Q: The target is an AraC effector-binding domain-containing protein from Bacillaceae, possibly just one domain of it: MEINVASLEDKLLVGIGWTGPYGRGSEIPRLFTKFQQMIPSIHHINGDECIYAPFHDRATDFTYYCTVEVDRVEKLPPGLVELSLPAGEYAHALYEGLSTEVEQAYFAIFNWIKENGFEKDYSRLSVEKYLSQDREINETEDRRKLELFVPIKQK

The starting design is a 64-residue minibinder: GIDIEKVLKELKKEFKEKFGHNAVVPRTYDEEKGKYNLVLHYAPEVSPKKVAEFLEEVAEKYLN

Predicted structure:
Amino acid sequence: MEINVASLEDKLLVGIGWTGPYGRGSEIPRLFTKFQQMIPSIHHINGDECIYAPFHDRATDFTYYCTVEVDRVEKLPPGLVELSLPAGEYAHALYEGLSTEVEQAYFAIFNWIKENGFEKDYSRLSVEKYLSQDREINETEDRRKLELFVPIKQK
Amino acid sequence: GIDIEKVLKELKKEFKEKFGHNAVVPRTYDEEKGKYNLVLHYAPEVSPKKVAEFLEEVAEKYLN
């Protein structure tokens, strides 16, 4: 798995969120299923239909979002969250492999960050990006293909 | 009505001035109550108690 520095531009994201304890992994696939049903109610989607999944880890729990990028929000539909993702630099990798080994990919990224003179930027969210063409792979129970973005800052 | 975009812009500016870094602030709209709910994501070294005091100060400026 190759790790590099990548930038994301400011993004306006609309979707749904979930907060819960670690070890409730089955809730994330359910969140994706629910989000897919809500996409038709989202207007002004930025043309590529990628799913952006920002998340924020805390000591005892985490918050995870499933979103699409939009050009603007005029009226936010009930039940949806609007989130502005600030522009910034990330440690980036394309992950393709077993769904149970994504955590190992994150350990590799964290080590890479330290070894390359960066720190993780805890004030920003990590982002998982799912391309629409990889949907069928990601709908299986056992494999994943996605881009991993861990926010970084200079030491 | 309240201009939520202006409130969010000022909230993010004041947060950065007080705590030294940005926060990420998702929002939802509660149609029944006719108002926005805000969630703040911020770095773990920031005291939740100090954030709560900050939010009360902001609420007094813009929401009360």

Where does it sit?

A: It lies against target strands carrying His56, Thr63, Tyr65, Glu82 and Leu83, and loops carrying Val81, Tyr122, Ser123 and Leu125. All structures and outcomes here are computed predictions, with nothing measured in a lab.

Q: Binder Thr28, in the first strand, rests against target Val81. Imagine a version differing only by T28I. How would its affinity compare?

A: Predicted affinity is lower. The variant has no reliable pose, so contacts cannot explain why.

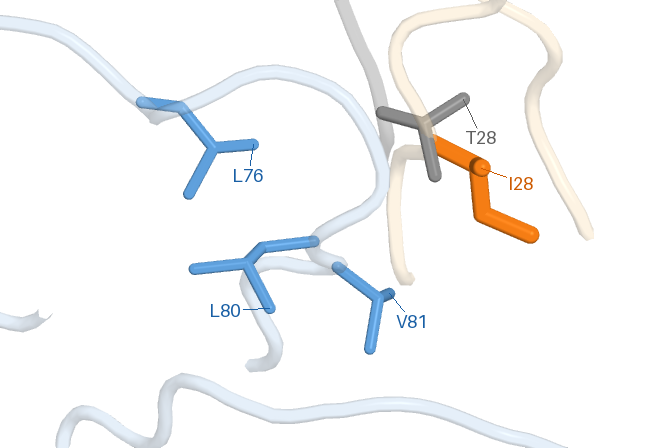
T28I near target Leu76, Leu80 and Val81, with the old side chain gray, the new one orange and target residues blue. Dashes in these pictures mark polar contacts in a single prediction; the text counts only contacts that most of the models share.

Q: Does P26Y/R27N/Y42M leave binding unchanged? Binder Pro26 touches target Tyr65 and Leu83, Arg27 holds target Glu82 by a backbone hydrogen bond and a salt bridge, and Tyr42's backbone bonds to target His56.

A: No, predicted binding goes down. The pose is uncertain, and no single substitution can be blamed.

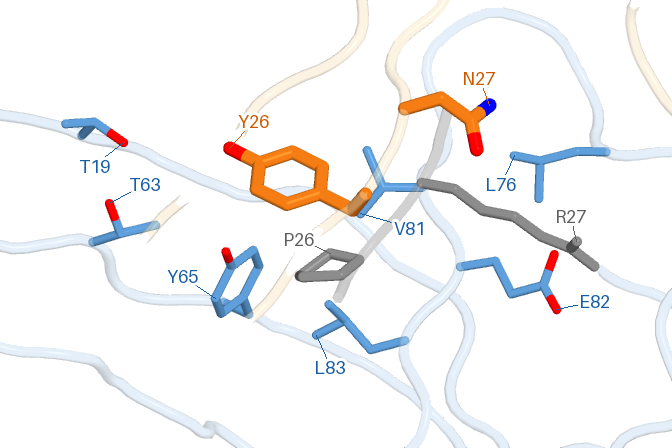
P26Y and R27N near target Tyr65, Glu82 and Leu83.

Q: Binder His41, in a loop, hydrogen-bonds to target His56 and Tyr65 and also touches Thr63 and Leu125. Would H41L make a stronger or weaker binder?

A: Weaker, by prediction, with no dependable placement. Leucine has neither a ring nor polar side-chain atoms, which may matter here.

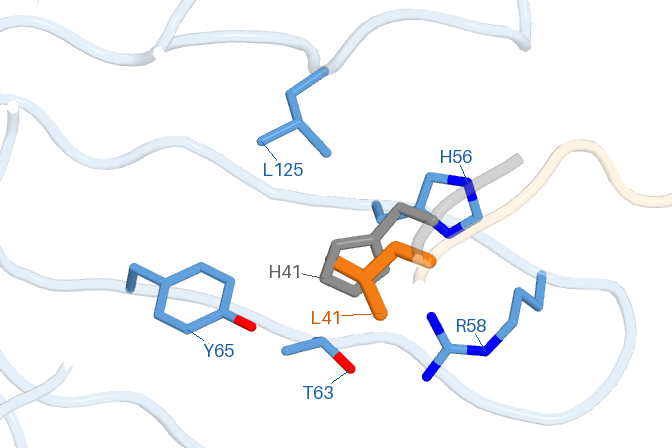
H41L among target His56, Thr63, Tyr65 and Leu125.

Q: Binder Glu5 lies near target Glu82, Tyr42 bonds to target His56, and Ala43 touches target Tyr122 and Ser123. How would E5D/Y42N/A43E compare?

A: Its computed affinity is lower, so the start remains the incumbent, our best design so far. Without a trustworthy pose, the cause stays open.

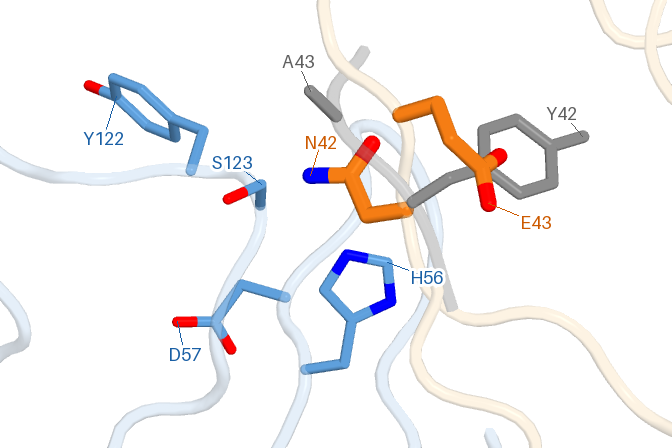
A43E and Y42N, laid onto the earlier design's pose, near target His56, Asp57, Tyr122 and Ser123.

Q: Does E5H leave binding unchanged? It replaces that first-helix glutamate beside the similarly charged target Glu82.

A: No, predicted binding goes up, and E5H is carried forward. His5 only grazes target Val73 and Glu82, while binder Val24 loses contact with target Leu83. Relief of charge repulsion is the likely benefit.

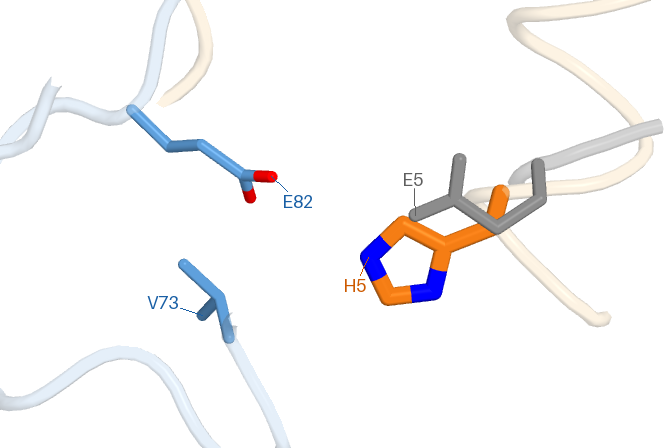
E5H beside target Val73 and Glu82.

Q: If R27Y replaced the binder's first-strand arginine, with its salt bridge to target Glu82, would the result be stronger or weaker?

A: Far stronger in the prediction, making it the incumbent. Tyr27 keeps the backbone pairing, hydrogen-bonds to target Glu82 and lies against both it and Leu76. Binder Val24 regains target Leu83. A polar ring seems to suit this strand edge.

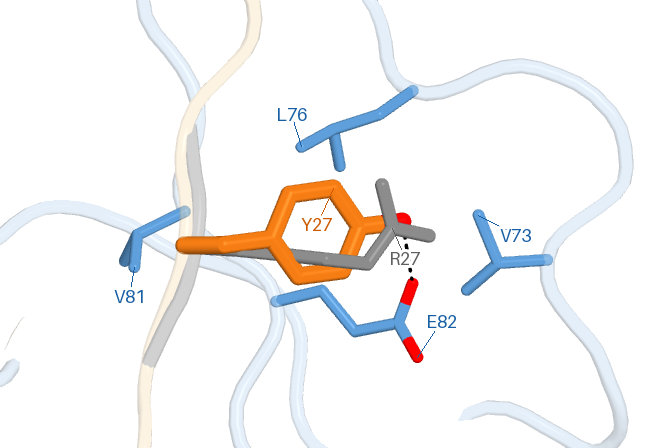
R27Y near target Val73, Leu76, Val81 and Glu82.

Q: Imagine P26N/Y27I/A43I. It alters the binder's contacts with target Tyr65 and Leu83, Leu76 and Glu82, and Ser123, respectively. How does affinity compare?

A: It is predicted to be far lower, and no convincing pose emerges. Losing either ring could contribute, but the effects cannot be separated.

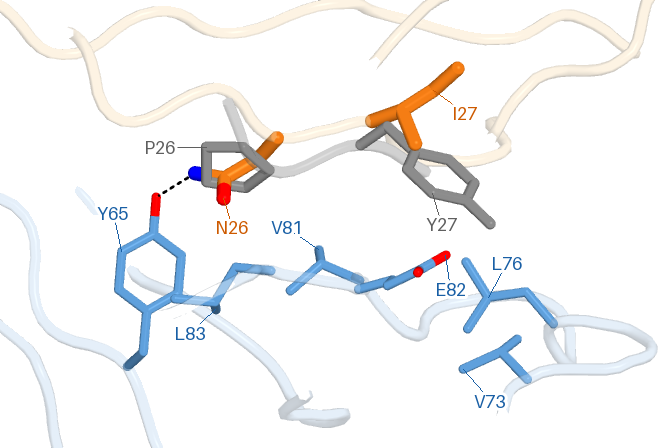
Y27I and P26N near target Tyr65, Leu76, Glu82 and Leu83.

Q: Does H41S leave binding unchanged, given the histidine's contacts with target His56, Thr63, Tyr65 and Leu125?

A: No, modelled binding falls sharply, leaving the placement unresolved. Serine is polar but probably too short to span those residues.

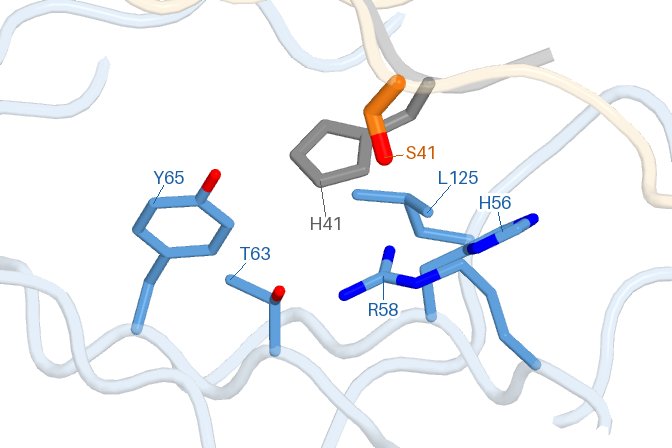
H41S among target His56, Thr63, Tyr65 and Leu125.

Q: Binder Tyr27 leans on target Leu76 and bonds to Glu82. Would Y27H be stronger or weaker?

A: Neither, as predicted, so tyrosine stays. His27 keeps the hydrogen bonds and packing with target Glu82 but loses Leu76, suggesting that the leucine contact is dispensable.

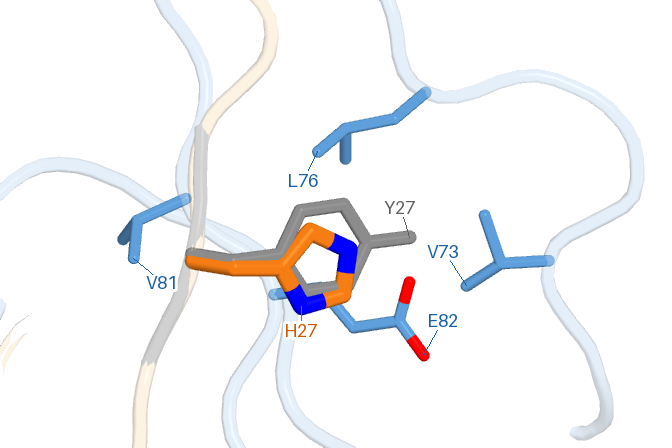
Y27H near target Leu76 and Glu82.

Q: Binder Glu31, in a loop, now forms a salt bridge with target Lys75. How would a version with E31Q compare?

A: Expected affinity is roughly unchanged, and Glu31 stays. Gln31 just brushes target Pro78, and binder Ala43 picks up target Tyr122. The salt bridge apparently adds little.

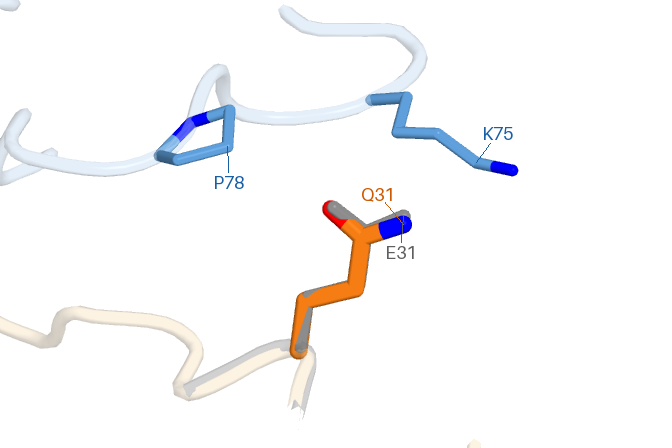
E31Q near target Lys75 and Pro78.

Q: Does A43T, at the binder loop residue touching target Ser123, leave binding unchanged?

A: No, computed binding drops. Thr43 meets target Tyr122 instead, and binder His21 also loses target Ser123. A branched side chain may shift how these loops meet.

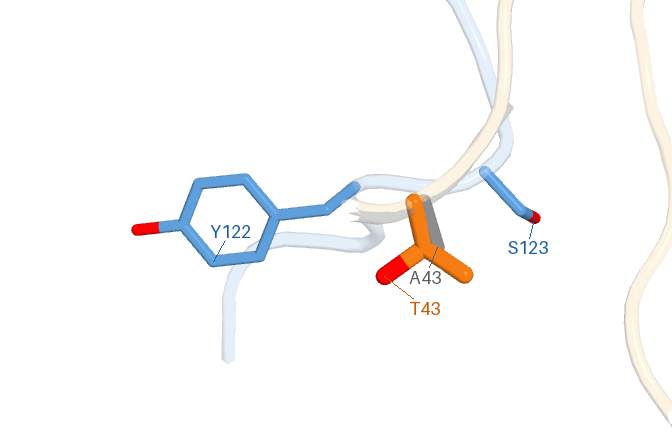
A43T beside target Tyr122 and Ser123.

Q: Next door, binder Pro44 sits against target Tyr122. Would P44Y be stronger or weaker?

A: Weaker, according to the prediction. Tyr44 still touches target Tyr122, and binder Ala43 joins it, so the contacts do not explain the loss. Proline's rigidity may help shape the loop.

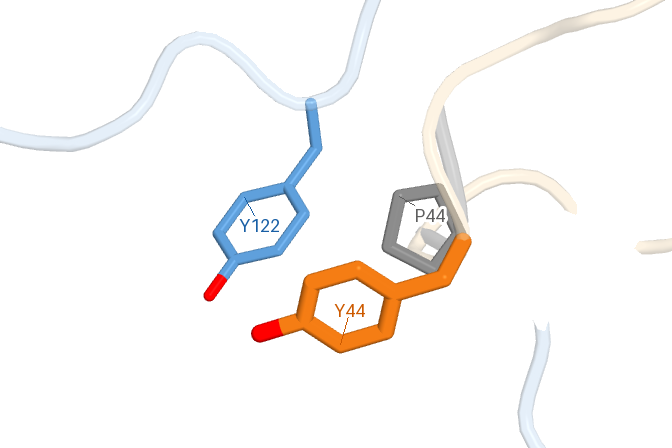
P44Y beside target Tyr122.

Q: Picture N22S/Y27I/A43E. Binder Asn22, in a loop, skims target Ser123, Ala43 rests on that serine, and Tyr27 engages target Leu76 and Glu82. How does it compare?

A: Predicted affinity is far lower. Ser22 still skims the serine. Ile27 keeps backbone pairing and packing with target Glu82, but loses the other hydrogen bond and Leu76. Glu43 touches target Tyr122 and Ser123 and forms a salt bridge with Lys153, yet approaches the negative Asp121. Binder Val24 loses target Leu83. The missing bond and the repulsion are plausible causes, though neither is isolated.

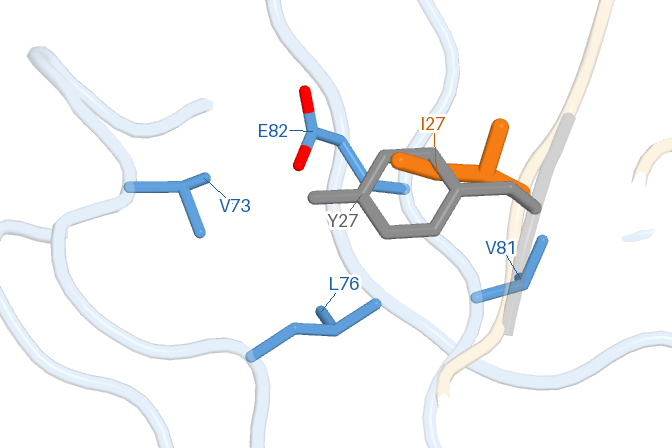
Y27I near target Val73, Leu76, Val81 and Glu82.

Q: Does H41Y leave binding unchanged, when the histidine bonds to both target His56 and Tyr65?

A: Yes, it is predicted to be about the same, and His41 stays. Tyr41 fits against target His56, Tyr65 and Leu125, bonding only to Tyr65, while binder His5 settles against target Val73. Set beside leucine and serine, this suggests the site favors a ring that can hydrogen-bond.

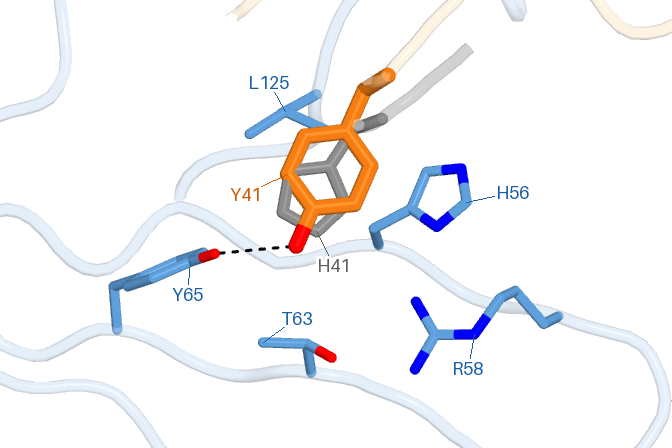
H41Y among target His56, Thr63, Tyr65 and Leu125.

Q: Binder Val51, in the second helix, has no lasting contact with the target. Would V51A be stronger or weaker?

A: Stronger, as modelled, and it joins the incumbent. Ala51 makes no lasting contact either. Binder Ala43 gains target Tyr122, while Val24 loses target Leu83 and Glu31 loses its bridge to target Lys75. Those shifts offer no clear explanation, so the effect may come through the binder's own packing.

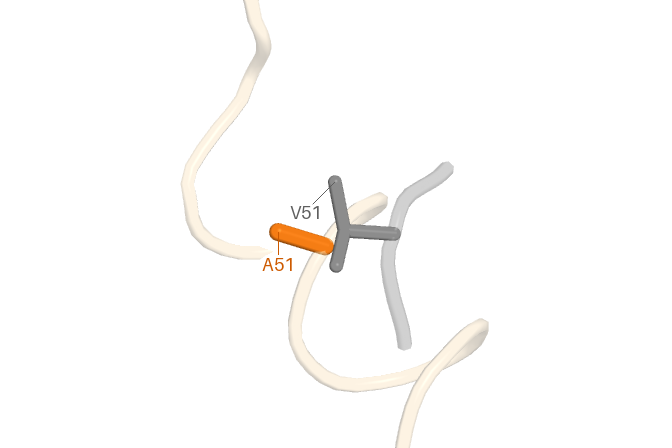
V51A, with no target residue close enough to be drawn.

Q: Imagine this incumbent with only Y27R, returning arginine where tyrosine meets target Leu76 and Glu82. How would affinity compare?

A: It is predicted to be lower. Yet Arg27 makes hydrogen bonds and a salt bridge with target Glu82, touches Leu83 and bonds to Ser84, and binder Glu31 regains target Lys75. Added contacts need not mean a better design, and these do not account for the drop.

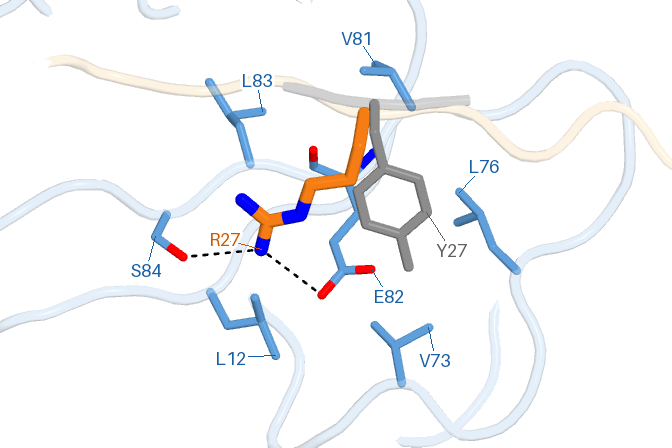
Y27R near target Leu76, Glu82, Leu83 and Ser84.

Q: Does P26F leave binding unchanged? This binder loop proline nestles against target Tyr65 and Leu83.

A: No, predicted binding drops steeply, with no credible pose. Phenylalanine may be too bulky, or proline may be needed to set up the adjoining strand.

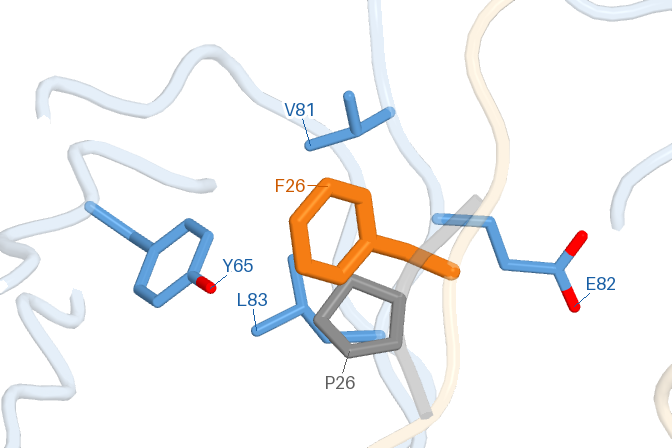
P26F near target Tyr65, Val81, Glu82 and Leu83.

Q: Would L11V/A23V/Y27R be stronger or weaker? Binder Leu11, in the first helix, and Ala23, in a loop, lack steady target contacts, while Tyr27 meets target Leu76 and Glu82.

A: Stronger in the prediction, so all three are kept. Arg27 again engages target Glu82, Leu83 and Ser84, neither valine holds a target contact, and binder His21 loses target Ser123. Since Y27R alone does worse on the same incumbent, one or both valines probably supply the gain, perhaps by adjusting the binder's fold.

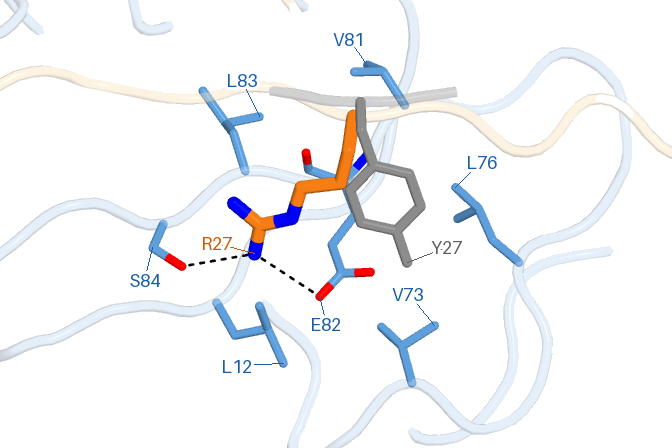
Y27R among target Leu12, Leu76, Glu82, Leu83 and Ser84.

Q: Which design is best overall?

A: The one carrying E5H/L11V/A23V/V51A, with position 27 back at its starting arginine. It is predicted to bind far better than the start, with a confidently modelled interface: GIDIHKVLKEVKKEFKEKFGHNVVVPRTYDEEKGKYNLVLHYAPEVSPKKAAEFLEEVAEKYLN

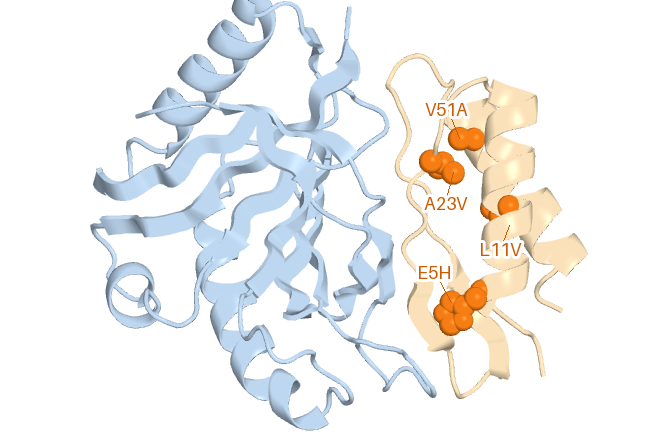
The whole final complex, with the target pale blue, the binder pale orange and side chains that differ from the start as orange spheres.

Q: What does this target want from a binder?

A: The predictions favor a strand whose backbone pairs with target Glu82 at binder position 27, with a side chain that also bonds to that glutamate. Tyrosine and histidine do comparably well there, while arginine trails tyrosine as a single substitution but appears in the best design alongside Val11 and Val23. On either side, they favor Pro26 against target Tyr65 and Leu83, and Thr28 against target Val81.

They also favor a hydrogen-bonding ring, histidine or tyrosine, at binder position 41, and compact Ala43 and Pro44 against target Tyr122. They disfavor a negative charge at binder position 5, phenylalanine at 26, isoleucine at 28, leucine or serine at 41, threonine at 43 and tyrosine at 44. Positions away from the interface count too, with alanine preferred to valine at 51.